Mutations in a nanobody designed against a Rieske domain-containing protein

The target was a Rieske domain-containing protein from the Terrabacteria group, possibly a single domain of it, with this sequence: MYMSVSRSTYRHRLSSEDVRKTRILITKDAWKLFPGPGERVALRIGARRFDAEIKSERCACVPPEHEHYHLICPALKGQSGFKNGALVVIAKDSDGGYRFVEERG

The starting nanobody, numbered sequentially along its chain, was: QLQLVESGGGLVQPGGSLRLSCEASGFPLRILNMYWYRQAPGKQRELVAFISTSGSIVYADSVKGRFTISRDNAKNTVYLQMNSLRPEDTAIYYCVTLDTDGNIEVMYWGKGTPVTVSS

Backbone model:
């Protein structure tokens, strides 16, 4: 059995809002790595796979109005790497799924 | 502590060759699955090559046939031989390993070595 190998990675430092709302902001430069809003993806955390969703929100907090994409996965709540200030990597695997990975070093 | 240090990057003409090295310290290389990633300007970091502890190898489609990953466990070093270089290979190249700590996966990244292929 071939090991699934991550092809592309999105690096993001979690904010307090990410953690509080149990979501991961996807910055505009990384939108191409993810499917569009409303789509569901598999997110692997350690050895387990979970259902996750891409959602968009319109924001008018800074003109002009713009959209924010988020990766939503309730299973992130309470995971050791899912905390304010942590540097995380969302890696897109060759099978089309995603992995939640903490960056250290 | 595990540290990964890349070397061998530089400026090269299209069609040229470079050999990148990644020395691991703090852990024996033989127990590490090793990756090369690269980041071109304005892009995300993307896989170039992978070599497992058992010697299984994967390449990105864009480098197949031109790049070769190898490991020398006695020297604790992973190599990336890059032949037939193209301007689109211009990037910072990173040596990476993935491990597990508790219930999550953890990536360790080197600081990167820049490669420029001038047209």
């Amino acid at each position: 059995m071939y090991m699934s190998v991550s092809r592309s990675t999105y690096r993001h430092r979690l904010s307090s809002e990410d953690v509080r709302k149990t979501r991961i902001l996807i910055t505009k430069d990384a939108w191409k790595l993810f499917p569009g809003p409303g789509e569901r993806v598999a997110l692997r955390i350690g050895a387990r796979r979970f259902d996750a969703e891409i959602k968009s929100e319109r924001c008018a907090c800074v003109p002009p109005e713009h959209e924010h994409y988020h990766l939503i996965c309730p299973a992130l709540k309470g995971q050791s790497g899912f905390k304010n200030g942590a540097l995380v990597v969302i890696a897109k695997d060759s099978d089309g799924g995603y992995r939640f990975v903490e960056e250290r070093g | 502590q595990l540290q990964l240090v890349e070397s061998g990057g530089g400026l090269v003409q299209p069609g040229g060759s470079l050999r990148l090295s990644c020395e691991a310290s703090g852990f024996p290389l033989r127990i590490l699955n090793m990756y090369w990633y690269r980041q071109a300007p304005g892009k995300q970091r993307e896989l170039v090559a992978f070599i497992s502890t058992s010697g299984s190898i994967v390449y990105a489609d864009s480098v197949k046939g031109r790049f070769t990953i190898s490991r020398d466990n006695a020297k604790n070093t992973v190599y990336l031989q890059m032949n037939s270089l193209r301007p689109e290979d211009t990037a910072i190249y990173y040596c990476v390993t993935l491990d597990t700590d508790g219930n999550i996966e953890v990536m360790y990244w080197g600081k990167g070595t820049p490669v420029t292929v001038s047209s």

All structures and outcomes described here were predicted by computation, and none was measured.

The first step was M107A, in the binder's CDR3. Met107 had rested against target Val89 and Val101, with backbone hydrogen bonds to Glu102 and Arg104. Against the parent sequence, meaning the best design so far, the mutation was predicted to leave a far poorer binder. No reliable pose emerged. Alanine can make the same backbone bonds, so lost side-chain packing was the likelier cause.

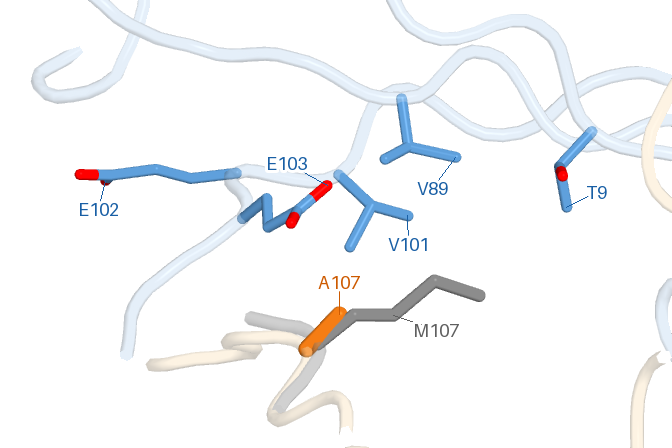
M107A overlaid on the parent pose, with the old side chain gray, the new one orange, and target residues including Val89 and Val101 blue. Throughout, dashed lines are the polar contacts of just the one model drawn; the text counts only contacts that most of the models share.

The next step was D101E/N103S/I104E. Binder Asp101 had formed a salt bridge with target Arg104, Asn103 had grazed target Ile45 and Gly46, and Ile104 had leaned on target Glu102. Predicted binding was much looser than the parent's. The variant could not be placed with confidence. An acid beside target Glu102 may have been repelled, although no mutation was isolated.

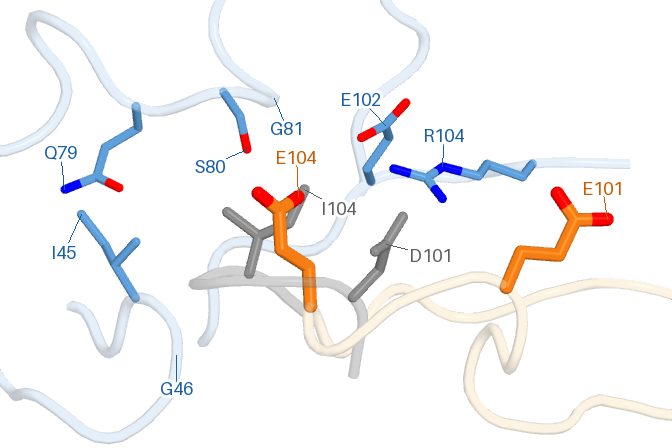
I104E and D101E overlaid on the parent pose, near target Glu102 and Arg104.

N33T/F50V/M107R changed all three CDRs. Binder Asn33 had brushed target Met3, Phe50 had covered target Val5, and Met107 had met target Val89 and Val101. The variant was modelled as a much weaker binder than the parent. Its position was uncertain, but a charge facing two valines and a smaller side chain at position 50 were both plausible costs.

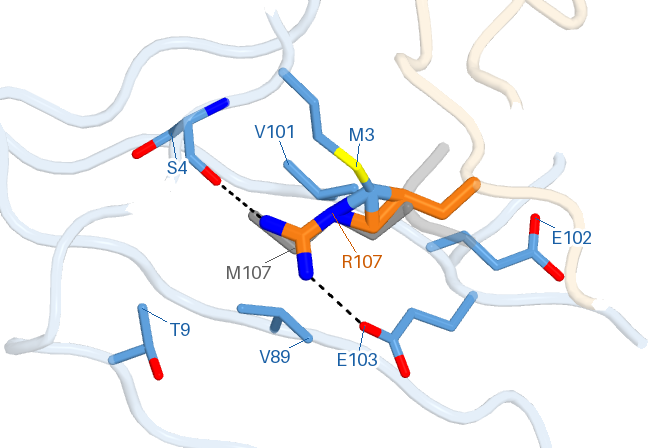
M107R with target Met3, Val89, Val101 and Glu103.

In Y35W/L98I/V106Y, the replaced binder residues had all made packing contacts: Tyr35 with target Val5, Leu98 with target Val101, and Val106 with target Glu102 and Arg104. The computed complex appeared far less stable than the parent's. No dependable arrangement was found. Two enlarged side chains and a differently branched one may have crowded the interface.

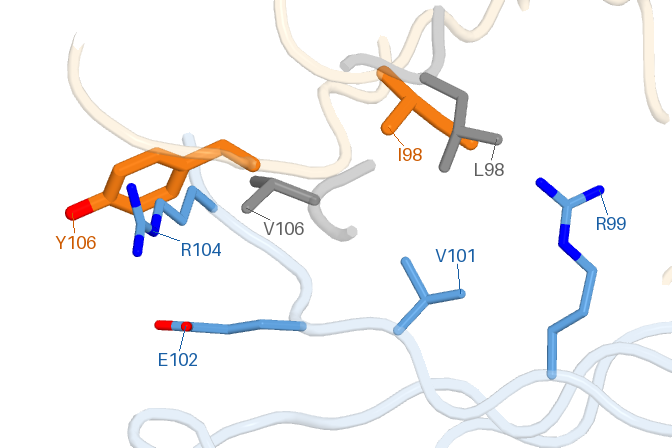
V106Y and L98I overlaid on the parent pose, near target Val101, Glu102 and Arg104.

D101E/N103G/M107A altered the binder's salt bridge to target Arg104, its light touch on Ile45 and Gly46, and its packing against Val89 and Val101. The combination was predicted to make a far poorer binder than the parent. Its contacts were unresolved. M107A alone had done similar harm, and the other two mutations evidently did not compensate.

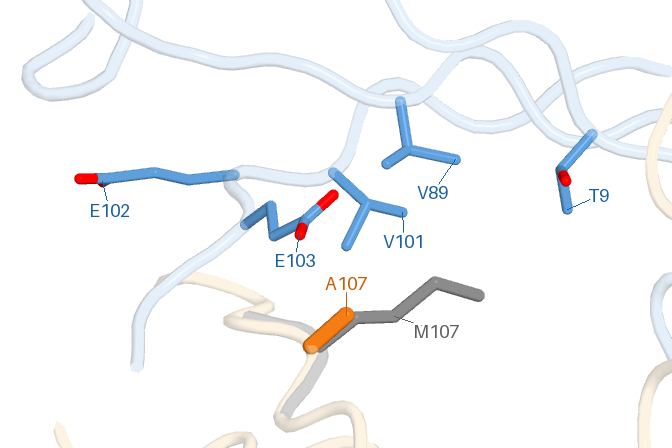
M107A overlaid on the parent pose, near target Thr9, Val89 and Val101.

D101N replaced the binder aspartate that had paired with target Arg104 by a neutral amide. Binding was predicted to be tighter, and this variant became the parent sequence. Asn101 had no steady target contact, but binder Ile104 gained packing against target Gln79, and framework Trp109 gained a backbone hydrogen bond with target Arg104. Releasing the salt bridge may have let the two backbones pair more fully.

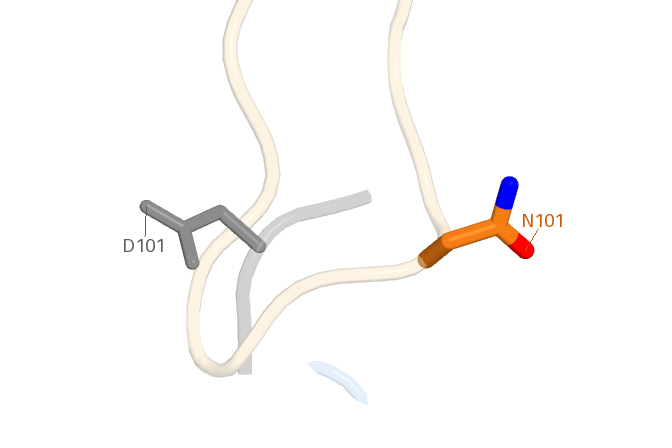
D101N, with the earlier binder overlaid on the variant's pose and no target residue near enough to draw.

M107A was then made in the new parent, where binder Met107 lay against target Val101 and kept its backbone bonds to Glu102 and Arg104. Set against that parent, the variant was a much weaker binder in the prediction. It had no trustworthy pose, which suggested that the methionine's packing still mattered with Asn101 present.

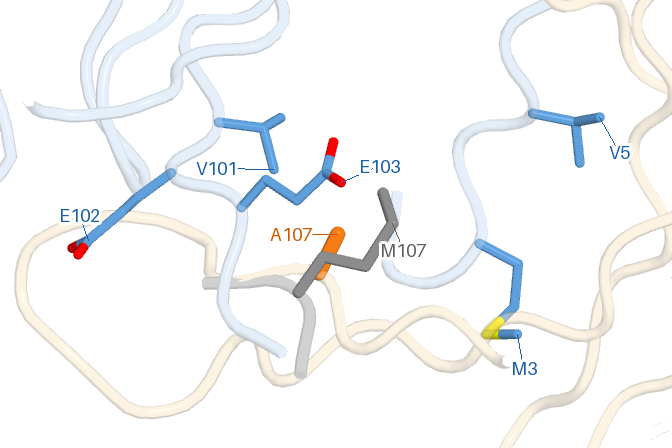
M107A with target Met3, Val5 and Val101.

The following step was D99I/N103G/M107A. Binder Asp99 had held no steady target contact, Asn103 had skimmed target Ile45 and Gly46, and Met107 had touched target Val101. The modelled complex appeared more stable than the parent's, and all three mutations were carried forward alongside D101N.

Ala107 kept the backbone bonds to target Glu102 and Arg104, Gly103 still only skimmed the target, and Ile99 made no steady contact. The pose shifted, however, bringing binder Tyr35 and Phe50 against target Met1, and binder Leu98 against target Tyr2. The smaller residue at 107 may have made room for the target's N-terminus, but only in this context. N103G/M107A had fared badly with Asp99 and Glu101, so the gain could be assigned only to the combination.

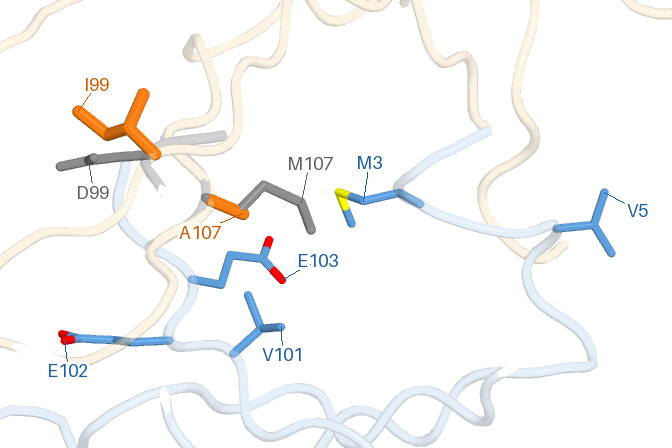
M107A and D99I with target Met3, Val5, Val101 and Glu102.

N33D/L98M/N101E came next. Binder Asn33 had no steady partner, Leu98 lay against target Tyr2, and Asn101 just reached target Ser80 and Arg104. Binding was expected to be looser than the parent's. Met98 touched target Tyr2 and Val101, Glu101 formed a salt bridge with target Arg104, and Asp33 stayed out of steady contact. Binder Tyr37, though, lost its hydrogen bond to the backbone of target Met3, a disturbance that may have outweighed the added contacts.

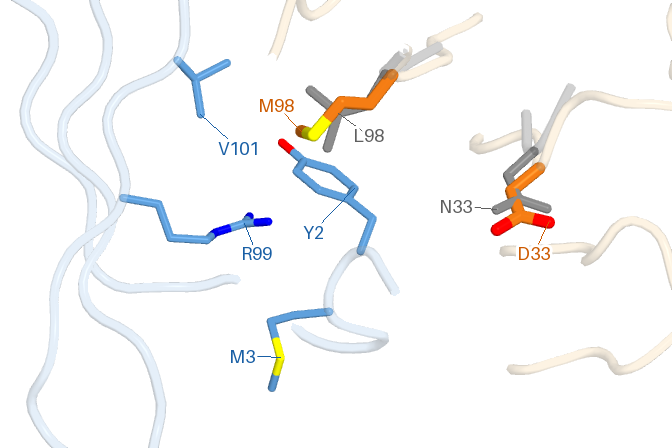
L98M and N33D with target Tyr2, Met3, Arg99 and Val101.

L98M alone changed only the binder leucine beside target Tyr2. It was predicted to leave a far poorer binder than the parent. The pose moved, and Met98 scarcely reached target Ser6 and Arg99. Binder Tyr35 and Phe50 came off target Met1, and Tyr37 lost its bond to target Met3. Leucine's branched shape probably helped seat the N-terminus. The contacts did not settle why the preceding triple mutant suffered less, though its salt bridge may have helped.

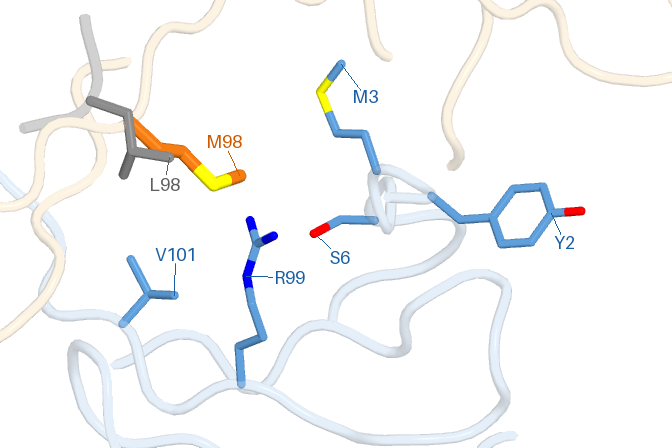
L98M with target Tyr2, Met3, Ser6 and Arg99.

The next step combined V58M/G103Y/Y108E. Binder Val58 had touched target Met1, Gly103 had sat at the edge of target Ile45 and Gly46, and Tyr108 had both packed against and hydrogen-bonded to target Arg104. The variant was computed to be a much weaker binder than the parent. No clear pose resulted. Losing the ring beside Arg104 or adding bulk at the glycine could have contributed, but neither was isolated.

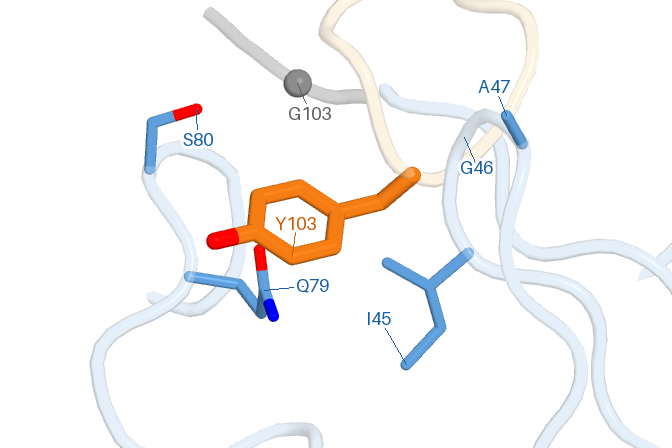
G103Y overlaid on the parent pose, near target Ile45, Gly46, Gln79 and Ser80.

E105V removed a binder glutamate that had formed salt bridges with target Arg44 and Arg99, lain against Val101 and paired with the backbone of Glu102. The predicted complex appeared far less stable than the parent's. Its geometry was uncertain. Valine could offer some packing but no charge for the two arginines, which probably explained the loss.

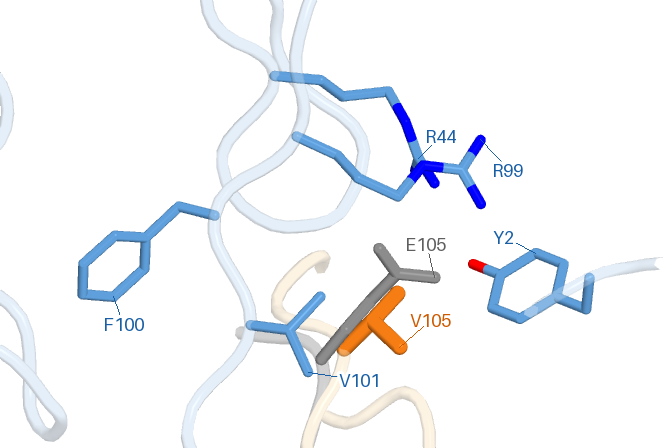
E105V overlaid on the parent pose, near target Arg44, Arg99 and Val101.

Y35W/G103F/E105F placed large aromatic residues where the binder had met target Met1, grazed Ile45 and Gly46, and bridged Arg44 and Arg99. Against the parent, it was predicted to give a far poorer binder. No placement was convincing. Loss of the glutamate may have been enough, leaving the separate effects of the other two mutations unknown.

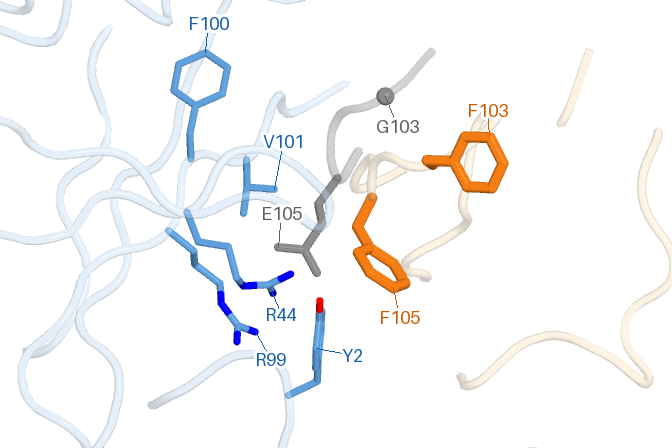
E105F and G103F overlaid on the parent pose, near target Arg44, Arg99 and Phe100.

F50L, in the binder's CDR2, exchanged a ring resting on target Met1 for an aliphatic side chain. Predicted binding was on par with the parent's, and the parent was kept. Leu50 still touched target Met1, although binder Tyr35 no longer did. Hydrophobic contact at position 50 seemed sufficient without an aromatic ring.

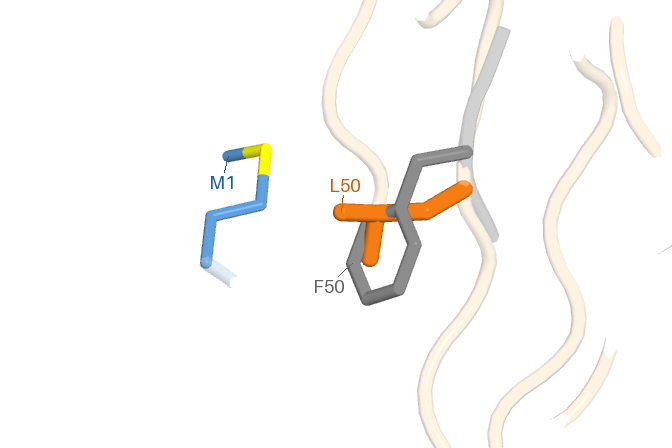
F50L with target Met1.

E105R reversed the charge of the binder residue paired with target Arg44 and Arg99. The variant was modelled as a much weaker binder than the parent. It gave no reliable structure of the complex. A third arginine there would probably have replaced attraction with repulsion.

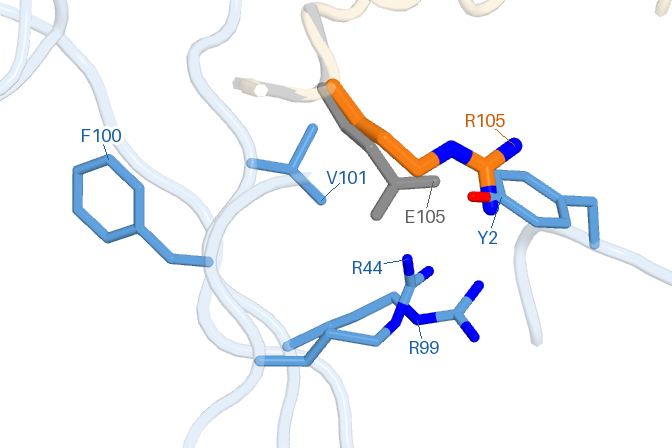
E105R overlaid on the parent pose, near target Tyr2, Arg44 and Arg99.

G102T/E105M/Y108W changed three CDR3 residues. The backbone of binder Gly102 had hydrogen-bonded to target Ser80, Glu105 had held the target's arginine pair, and Tyr108 had engaged target Arg104. The computed complex appeared much less stable than the parent's. New contacts could not be assigned. The missing charge at 105 was again a likely cause, and threonine may also have restricted the loop.

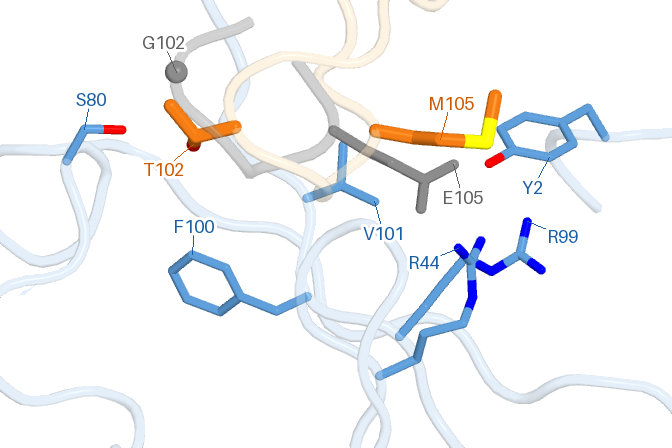
E105M and G102T overlaid on the parent pose, near target Arg44, Ser80 and Arg99.

E105I put a branched hydrophobic residue where the binder had contacted target Arg44, Arg99 and Val101. It was predicted to leave a far poorer binder than the parent. The pose was undetermined. As with valine, nonpolar surface apparently could not stand in for the salt bridges.

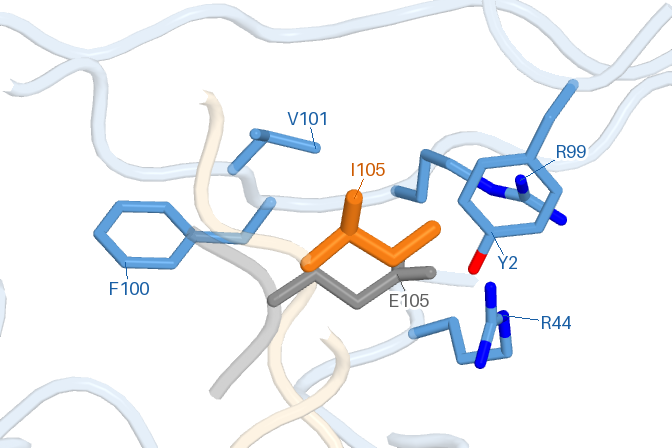
E105I overlaid on the parent pose, near target Arg44, Arg99 and Val101.

I104Q replaced the binder isoleucine that lay against target Phe100. Set against the parent, the variant was expected to be a much weaker binder. It could not be positioned reliably. A flexible, polar amide was probably a poor substitute for a compact hydrophobic group beside that ring.

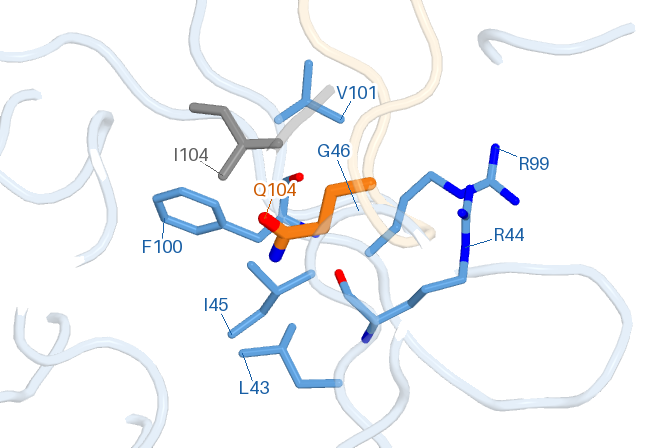
I104Q overlaid on the parent pose, near target Leu43, Ile45 and Phe100.

The best design overall carried D99I/D101N/N103G/M107A. It was predicted to bind far better than the start, with moderate confidence in its modelled interface. Its sequence was: QLQLVESGGGLVQPGGSLRLSCEASGFPLRILNMYWYRQAPGKQRELVAFISTSGSIVYADSVKGRFTISRDNAKNTVYLQMNSLRPEDTAIYYCVTLITNGGIEVAYWGKGTPVTVSS

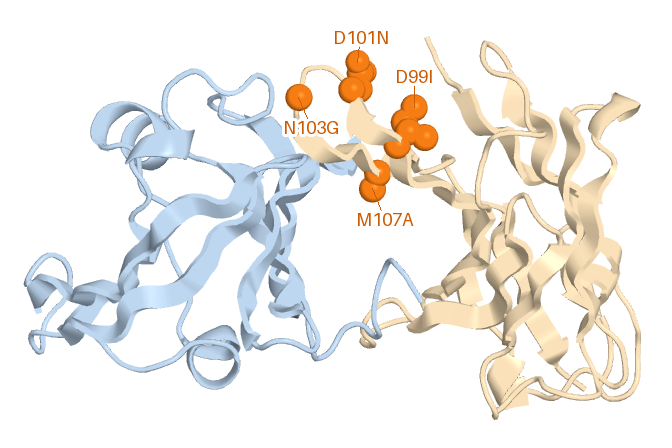
The whole final complex, with the target pale blue, the binder pale orange and the side chains that differ from the start as orange spheres.

The predictions favored a binder whose backbone at positions 105, 107 and 109 paired with the target strand at Glu102 and Arg104. The clearest side-chain needs were Glu105, facing target Arg44 and Arg99, and hydrophobic Ile104, against target Phe100. Binder Val106, Tyr108 and Trp109 added packing along the strand, and Gly102 bonded to target Ser80, although none of these was mutated alone.

A second patch held the target's N-terminus. Binder Tyr35, Leu47, Phe50 and Val58 gathered around target Met1, Tyr37 bonded to the backbone of target Met3, and Leu98 met target Tyr2. Here the predictions tolerated leucine at 50 and preferred leucine to methionine at 98. Elsewhere they favored neutral Asn101 over aspartate, and accepted Ala107 only together with Ile99, Asn101 and Gly103. They argued against a hydrophobic or positive residue at 105, a polar one at 104, and added contacts that came at the expense of the hold on the target's N-terminus.